# Fitting an antibody Fv to Hfq

Our target is the bacterial RNA-binding protein Hfq: MARTPTNLQDAVLNQIRKGNIPVTVYLVNGVQLKGVIRAFDNFTVMLEHEGKQLMVYKHAISTVSPMRPVNYLPASANAEQRRPAPAEGPGGG

Our starting antibody Fv is: VH: QVQLQQSGTELKKPGASVKISCKATGYTFTDYFIEWIKQRPGHGLEWIGEIDPKNGFTNYNENFKGKATFTANTSSNTVYMQLSSLTSEDSAVYYCARTSSSGDIEYWGQGTLVTVSA VL: DIVMTQSQKFMSTSVGDRVSVTCKASQNILSFLAWYQEKPGQSPKTLIYSASKRHSGVPDRFTGSASGTDFTLTITNVQSEDLAEYFCQQYLTMLETFGGGTKLEIK

Modelled complex:
């Protein structure tokens, strides 16, 4: 049995958080929140937007759009290693 | 060359506090998280928590909330960990470490021995 | 919490041998597994990240592999300087956890 369906979500969020990758968080009500993920747990994401901390409930999120690629590949892939770069991402996000 | 230089051995009495420093050189200090790791014989390694020096934001292992407090001084490229209300259970080697953006540890400090005895 | 188990606390081997250090995760951690080497009197050093990728400067004789939640550090052609304690670590979650360590003795 698949152990936890949230393992991929946790991996992606943790990689975004640790990498200081800027995101746009799209809420199910159509609101867009730009910022950096500071923390998260099973129910919430703490987003810093323009110096303010927003606690966003995971169930209100439709999409998290990172400004740079996130590496979460399985062990067999040998995919590119995510390394810190000053807030840089692909052009035009 | 990336280097994390920690302050020296501390001998403390129960109930005291201690502040350990970790000076980072060889890279842009604000680009990487610094973590703290506790090592006791027989207890292995424990993640205490982390600090992002860019903004001072911290995350702590629940077991260390109230025990450990992290700060950073970007003028001196130094991270600090303060341990409060010391008991014999706090006797350990403490490492600061710099993680990659993916979370694996890339560089370790040399360790700071803290001994708590009456 | 994700528990990382290294069931062998001590292992003994000889120069030139092949040895495998094992680590089991209590749940799926994908590839977010690292291996560290702590030689006597030295701080830990990163050997493997992402379960199987060698850090810069790590000899080819160190190989990381995974099968489900079972992770293995294999050292071929063991050298005398490989005398150390080896730790695994998961970094899937914000709360990182370490294995208990395996001390490798070289005869």
């Amino acid at each position: 049995m698949a152990r936890t369906p949230t393992n991929l979500q946790d991996a992606v969020l943790n990689q975004i958080r640790k990498g200081n990758i800027p995101v746009t968080v799209y809420l199910v009500n159509g609101v867009q929140l730009k910022g950096v993920i500071r923390a998260f747990d099973n129910f919430t994401v703490m987003l810093e937007h323009e110096g303010k901390q927003l606690m966003v409930y995971k169930h209100a999120i439709s999409t998290v759009s990172p400004m740079r690629p996130v590496n979460y590949l399985p062990a067999s892939a040998n995919a590119e290693q995510r390394r810190p770069a000053p807030a840089e991402g692909p052009g035009g996000g | 060359q990336v280097q994390l230089q920690q302050s020296g051995t501390e001998l403390k009495k129960p109930g005291a506090s201690v502040k350990i420093s970790c000076k980072a050189t060889g890279y842009t200090f604000t680009d990487y998280f610094i973590e703290w790791i506790k090592q006791r014989p027989g207890h292995g390694l424990e993640w205490i928590g982390e600090i992002d020096p860019k903004n001072g934001f911290t995350n702590y292992n629940e077991n260390f909330k109230g025990k450990a407090t992290f700060t950073a001084n970007t003028s001196s490229n130094t991270v600090y960990m303060q341990l409060s209300s010391l008991t014999s259970e706090d006797s350990a080697v403490y490492y600061c470490a710099r993680t990659s953006s993916s979370g694996d540890i890339e560089y370790w400090g040399q360790g700071t021995l803290v001994t708590v005895s009456a | 919490d994700i528990v990382m188990t290294q069931s062998q606390k001590f292992m003994s081997t000889s120069v030139g041998d092949r040895v495998s250090v094992t680590c089991k995760a209590s749940q799926n951690i994908l590839s977010f597994l690292a291996w560290y080497q702590e030689k006597p009197g030295q701080s830990p050093k990163t050997l493997i990240y992402s379960a199987s990728k060698r850090h810069s400067g790590v000899p080819d004789r160190f190989t990381g592999s995974a099968s489900g939640t079972d992770f293995t550090l294999t050292i071929t052609n063991v050298q005398s300087e490989d005398l150390a304690e080896y730790f695994c670590q998961q970094y899937l979650t914000m709360l990182e956890t370490f294995g208990g360590g395996t001390k490798l003795e070289i005869k």

Antibody residues carry HC or LC, for heavy or light chain, and unprefixed residues belong to Hfq. Numbering runs sequentially along each chain. Nothing here has been assayed: the structures and all effects on binding are a model's predictions.

The site spans a helix carrying A11, N14, Q15, R17 and K18, strands carrying R38, A39, F40, M46, E48 and Q53, and loops around T6 and Y72. At the start, HC E35 and HC E50 form salt bridges with K18, HC D52 pairs with R38, and the light chain lies against A11, Q15 and Y72. Each trial mutates the working design, the best so far, and is judged against it.

## Around the Hfq helix

We begin with trial 1, HC Y32I + LC S52N, and the modelled interface deteriorates. Neither original residue, in CDR-H1 and CDR-L2 respectively, touches Hfq consistently, and the variant cannot be placed reliably. The contacts do not explain this loss.

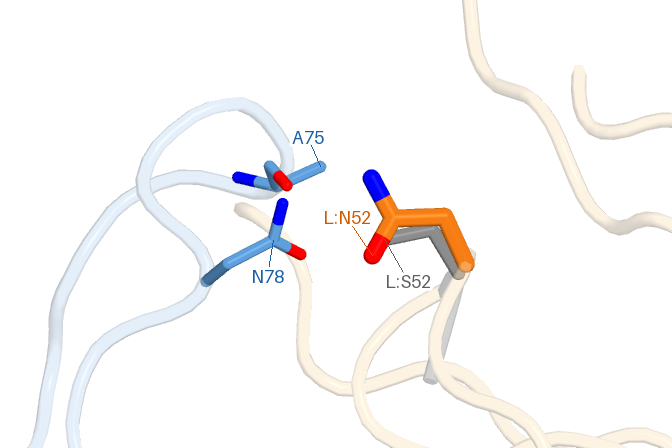
LC S52N is overlaid on the earlier pose, with the old side chain gray, the new one orange, and Hfq's A75 and N78 blue. Here and below, any dashes link polar atoms that lie close in one sampled model; a bond that most other predictions lack is treated as absent in the text.

With LC L30G + LC T93L + LC M94K in trial 2, the modelled interface deteriorates sharply. LC L30 in CDR-L1 and LC T93 in CDR-L3 only graze Hfq, while LC M94 rests against R17. The variant has no dependable pose. Lysine beside arginine may be repelled, and glycine may loosen its loop, but we cannot separate these effects.

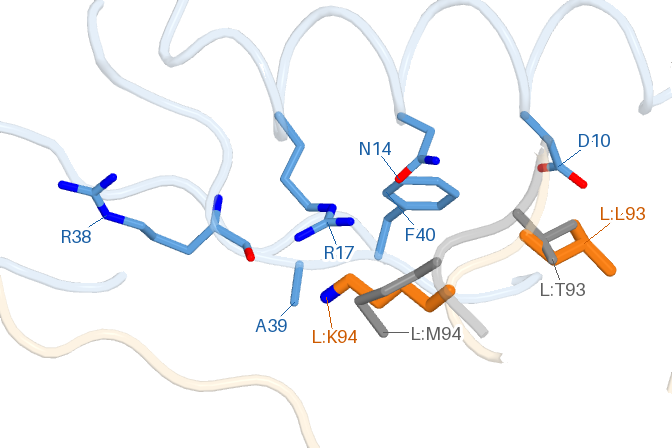
LC M94K and LC T93L are overlaid on the earlier pose near N14, R17 and F40.

Trial 3 is HC F33Y + LC L92F + LC M94K, and the modelled interface deteriorates severely. Beforehand, HC F33 in CDR-H1 lies against K18, and LC L92 in CDR-L3 meets N7 and A11 while its backbone bonds to N14. The new contacts are uncertain. Lysine near R17 is again a suspect, as is a bulky ring beside A11.

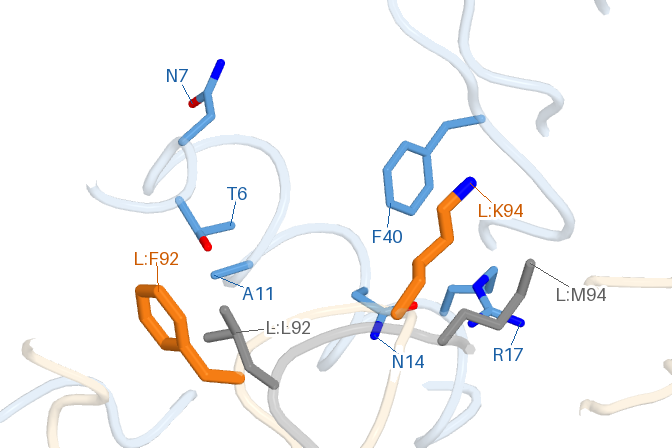
LC L92F and LC M94K appear with N7, A11, N14 and R17.

In trial 4, HC S102Y + HC D104A + LC T93L makes the modelled interface deteriorate. HC S102 in CDR-H3 starts with hydrogen bonds to Q15, whereas the other two positions have little or no contact. Tyrosine may not fit where the small serine does, though without a reliable pose that remains a guess.

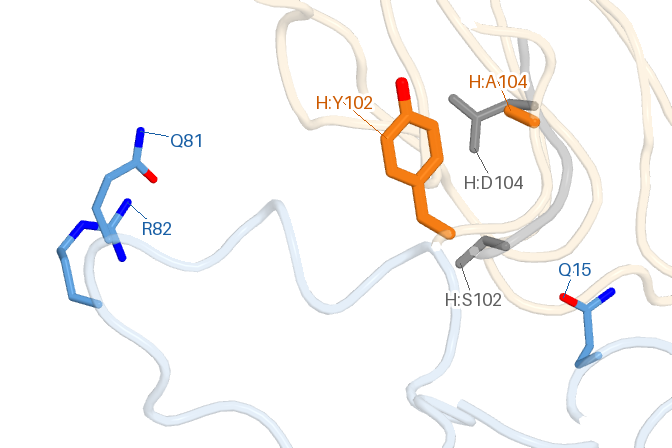
HC S102Y and HC D104A appear with Q15, Q81 and R82.

Trial 5, HC D31L + HC S102R + LC F32P, leaves the modelled interface essentially unchanged. HC position 31 has no steady contact either way. The arginine only brushes Q15, and the proline in CDR-L1 gives up the ring's contacts with A11, Q15 and Y72. The pose shifts, however, and new contacts, including LC Y91's backbone with N14 and LC M94 with A39, may compensate. We keep the starting design.

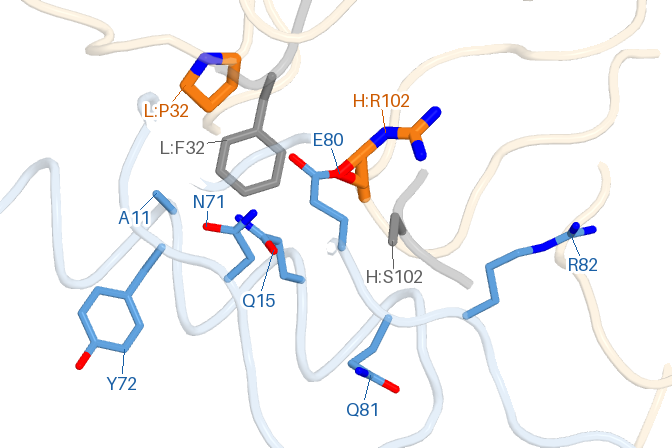
LC F32P and HC S102R appear with A11, Q15 and Y72.

Next is trial 6, HC F33D + HC T99E + HC E106W, where the modelled interface deteriorates greatly. HC F33 and CDR-H3's HC T99 originally lie against K18, the threonine also making a hydrogen bond, while HC E106 has no steady partner. No trustworthy pose emerges. K18 already has acidic partners, so more carboxylates may repel them while sacrificing packing.

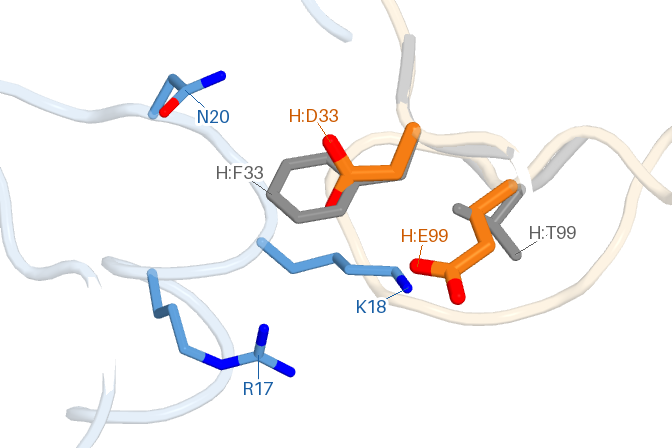
HC F33D and HC T99E are overlaid on the earlier pose near R17, K18 and N20.

## The heavy chain, from K18 to the strands

Trial 7 brings HC F33Y + HC D52L + HC N55F, and the modelled interface improves greatly. The tyrosine lies against R17 and hydrogen bonds to the R38 backbone, which phenylalanine's side chain cannot do. In CDR-H2, leucine trades the R38 salt bridge and N20 hydrogen bond for packing against R38. The new phenylalanine covers R38, E48 and Q53, where asparagine hardly reaches R38.

The pose shifts, and HC D31 takes over the bonds to R38 and N20, while HC E50 loses its bridge to K18. Long charged side chains also offer greasy stems, which may explain why hydrophobic residues suit this patch. We cannot credit one mutation, and all three enter the working design.

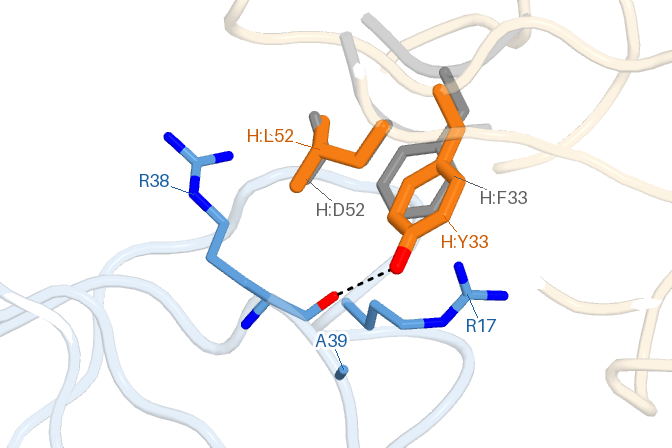
HC F33Y and HC D52L appear with R17, R38 and A39, the old binder overlaid on the new pose.

For trial 8, HC S101A + LC N28S, the modelled interface deteriorates. In CDR-H3, serine and alanine both just skim G19, the alanine also brushing R68. In CDR-L1, the backbone hydrogen bond from LC position 28 to T6 disappears, and LC T93 loses its bond to N14. Those light-chain losses are a plausible cause.

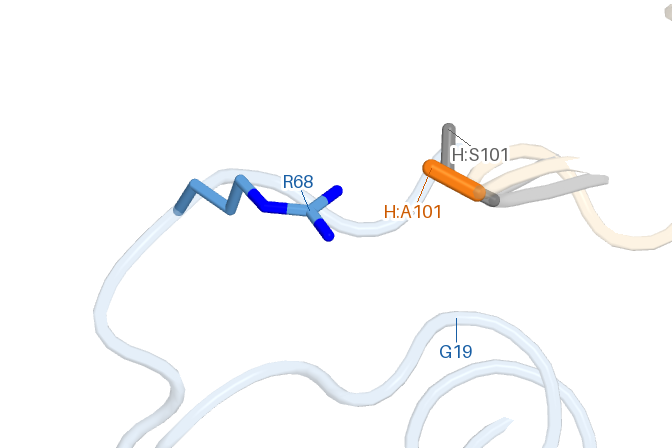
HC S101A appears with G19 and R68.

HC T99S + HC G103E, trial 9, makes the modelled interface deteriorate steeply. In the working design's CDR-H3, HC T99 lightly touches K18 and the HC G103 backbone hydrogen bonds to it. The variant's placement is unresolved. Glycine allows backbone shapes that other residues resist, so replacing it may distort this loop.

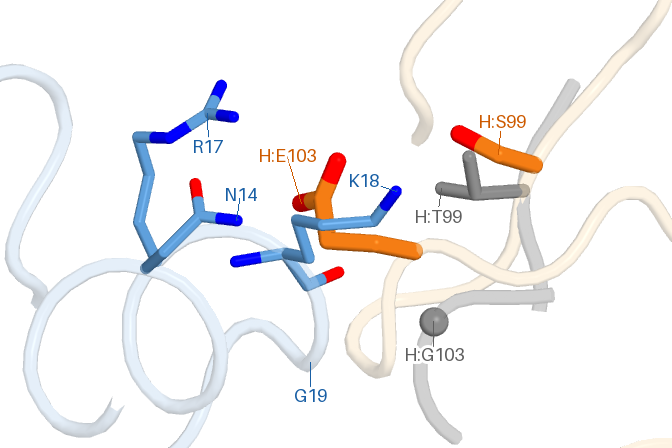
HC G103E and HC T99S are overlaid on the earlier pose near N14, R17, K18 and G19.

Trial 10 changes CDR-H2 with HC E50W + HC F55T + HC F57W; the modelled interface deteriorates severely. Going in, HC E50 forms a salt bridge with R17, HC F55 covers R38, E48 and Q53, and HC F57 covers R38, A39 and M46. The new contacts cannot be assigned. Lost charge pairing, a missing ring and crowding by tryptophan could each contribute.

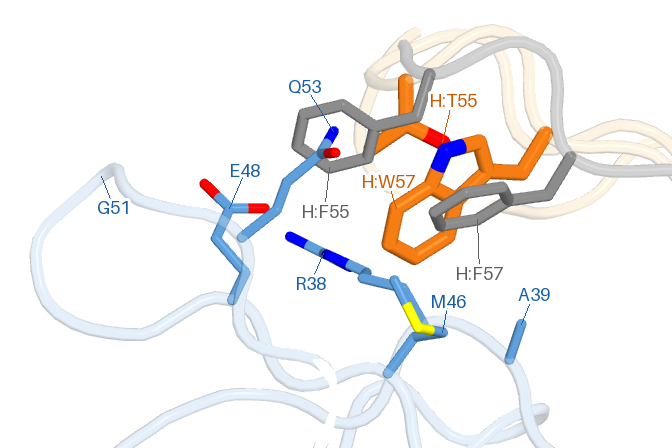
HC F57W and HC F55T appear with R38, A39, M46, E48 and Q53.

With HC L52Y + HC F57Q in trial 11, the modelled interface again deteriorates sharply. Both original side chains press against R38, and the variant finds no convincing pose. Tyrosine may be too large for the leucine's space, and polar glutamine is probably a poor cover for A39 and M46.

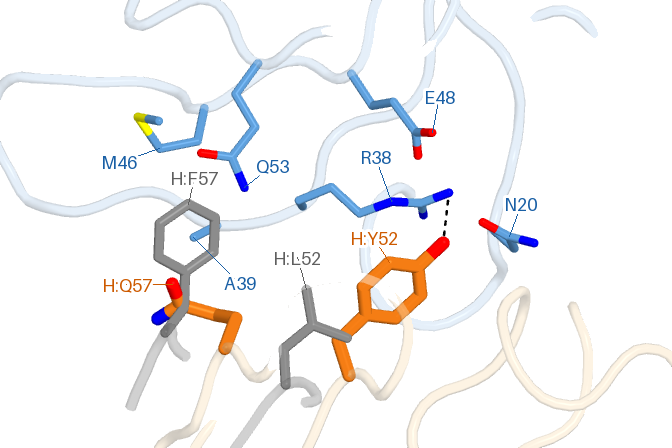
HC F57Q and HC L52Y appear with N20, R38, A39 and M46.

Trial 12, HC F55S + HC S102Q + LC Y91E, produces a large deterioration of the modelled interface. It removes the ring over R38, E48 and Q53 and alters two neighbours of Q15: HC S102, which grazes it, and LC Y91, whose backbone bonds to it. The resulting pose is uncertain. Losing that ring echoes trial 10, although neither trial isolates it.

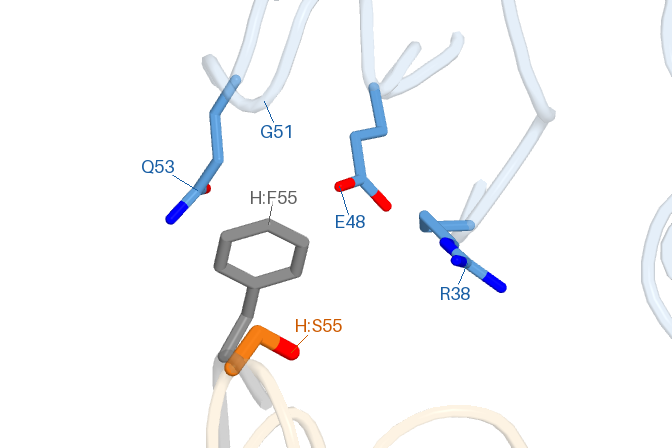
HC F55S is overlaid on the earlier pose near R38, E48 and Q53.

## The light chain, from T6 to K18

In trial 13 we have LC L92H + LC E96Q, both in CDR-L3, and the modelled interface deteriorates. Leucine meets T6 and A11, with backbone hydrogen bonds to N14 and Q15; histidine keeps only the A11 contact. Glutamine reduces the K18 salt bridge to a glancing touch, suggesting that the charge matters. The pose also shifts, drawing HC F57 off M46.

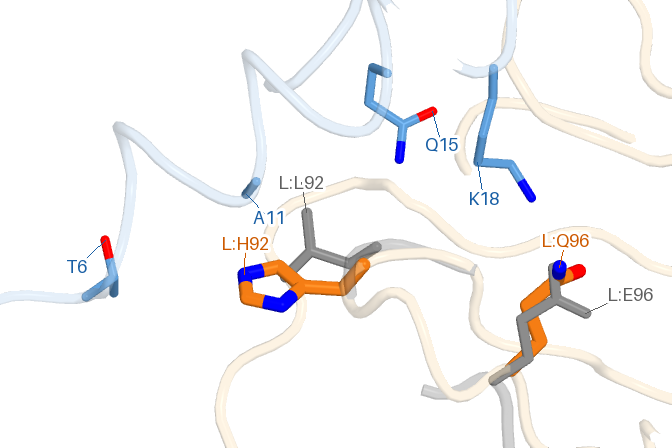
LC L92H and LC E96Q appear with T6, A11, Q15 and K18.

Under LC R54K + LC L92D, trial 14, the modelled interface deteriorates heavily. LC R54 in CDR-L2 sits near the similarly charged R83, and lysine preserves that charge. Aspartate puts a carboxylate where leucine lies against T6 and A11, which may carry a cost for shedding water. There is no reliable pose to check this against.

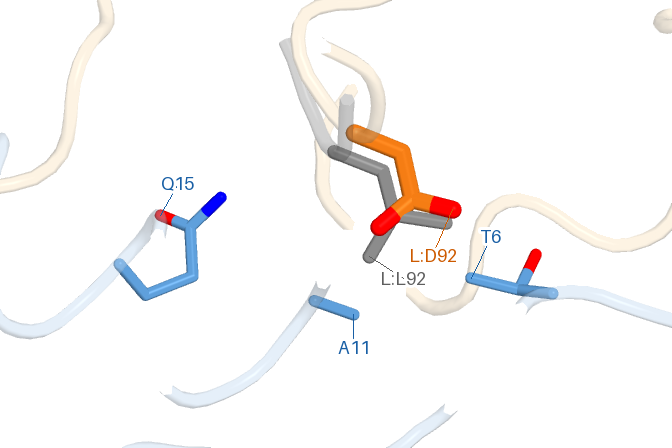
LC L92D is overlaid on the earlier pose near T6, A11 and Q15.

Trial 15 pairs HC Y33D + LC L92F, and the modelled interface deteriorates drastically. Aspartate lacks both the ring that lies against R17 and the hydroxyl that reaches the R38 backbone. Phenylalanine may also crowd T6 and A11. Both ideas rest on the old contacts, since the new ones are unresolved.

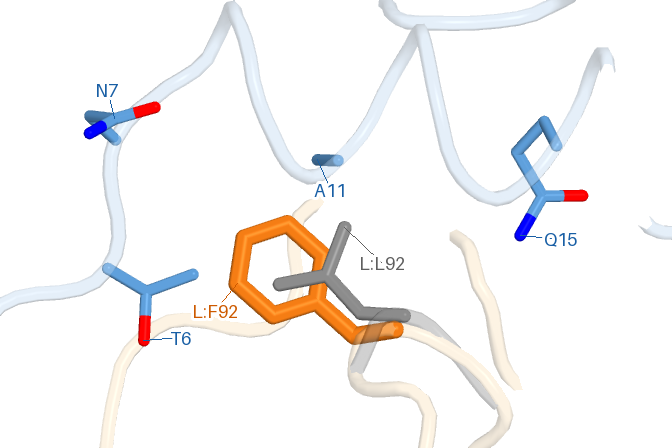
LC L92F appears with T6, N7, A11 and Q15.

After LC Y91F + LC L92F in trial 16, the modelled interface deteriorates. LC F92 still meets T6 and A11, but its backbone bonds to N14 and Q15 are gone, as is the bond from LC position 91 to Q15. The pose shifts, and HC G103 loses its bond to K18. Side-chain changes can apparently cost backbone bonds by moving a loop.

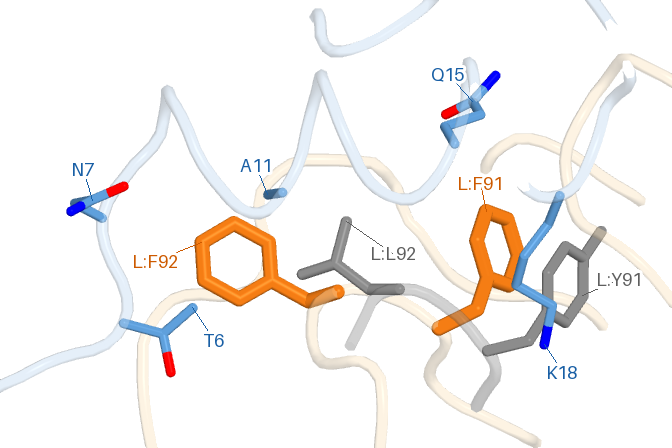
LC L92F and LC Y91F appear with T6, A11, Q15 and K18.

Trial 17 combines HC Y33M + HC S101D + LC F32L, and the modelled interface deteriorates greatly. Beforehand, HC Y33 engages R17 and R38, HC S101 skims G19, and LC F32 rests against Q15. The variant cannot be positioned with confidence. Losing the aromatic rings may be responsible, but the aspartate's share is unknown.

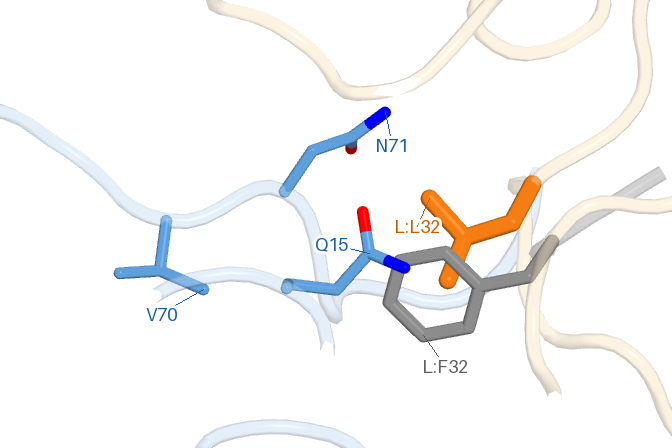
LC F32L appears with Q15, V70 and N71.

With HC S101D + LC L92T in trial 18, the modelled interface improves. HC position 101 goes from skimming G19 to a backbone hydrogen bond with R68. Threonine keeps the backbone bond to N14 but gives up leucine's other contacts. As the pose shifts, LC L30 meets T6 and LC S31 bonds to the backbones of N71 and Y72. Perhaps the smaller residue lets CDR-L1 settle closer, though neither mutation is tested alone. Both join the working design.

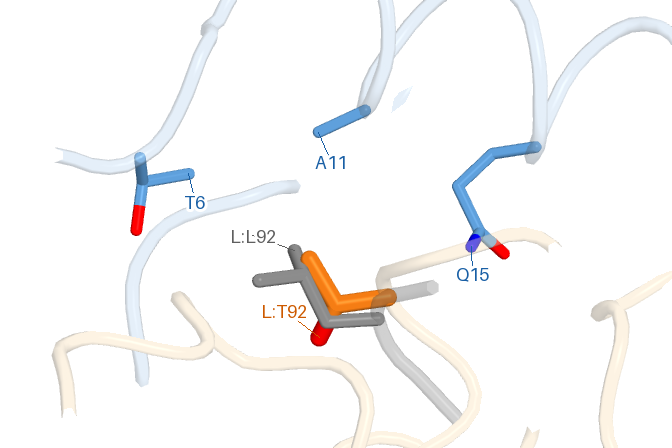
LC L92T appears with T6, A11 and Q15.

## The whole interface

The best design overall carries HC F33Y + HC D52L + HC N55F + HC S101D + LC L92T. Its modelled interface is greatly improved over the start, and is predicted with moderate confidence.

Its sequence is: VH: QVQLQQSGTELKKPGASVKISCKATGYTFTDYYIEWIKQRPGHGLEWIGEILPKFGFTNYNENFKGKATFTANTSSNTVYMQLSSLTSEDSAVYYCARTSDSGDIEYWGQGTLVTVSA VL: DIVMTQSQKFMSTSVGDRVSVTCKASQNILSFLAWYQEKPGQSPKTLIYSASKRHSGVPDRFTGSASGTDFTLTITNVQSEDLAEYFCQQYTTMLETFGGGTKLEIK

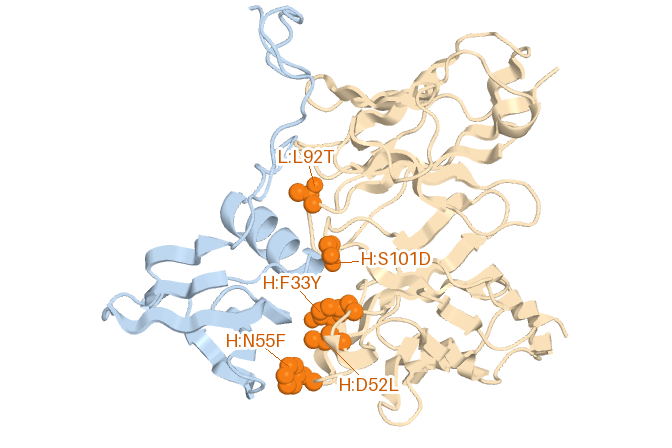
The final complex shows Hfq in pale blue and the antibody in pale orange, with side chains changed from the start as orange spheres.

So what does Hfq want from a binder? Every trial combines mutations, so preferences at single positions are inferences. Over the strands, the predictions favor hydrophobic cover for R38 and its neighbours: leucine at HC 52 and phenylalanine at HC 55 and HC 57, with tyrosine at HC 33 linking R17 to the R38 backbone.

Around that patch they favor matched charges: HC D31 with R38, HC E50 with R17, HC E35 and LC E96 with K18, and HC K54 with E48. Along the helix and loops, they favor backbone hydrogen bonds from HC D101, HC G103, LC N28, LC S31, LC Y91 and a compact, neutral LC T92, supported by packing from LC F32 and LC M94.

The predictions argue against rings or a negative charge at LC 92, lysine at LC 94, extra acids crowding K18, and small or polar replacements for the heavy-chain rings that surround R38.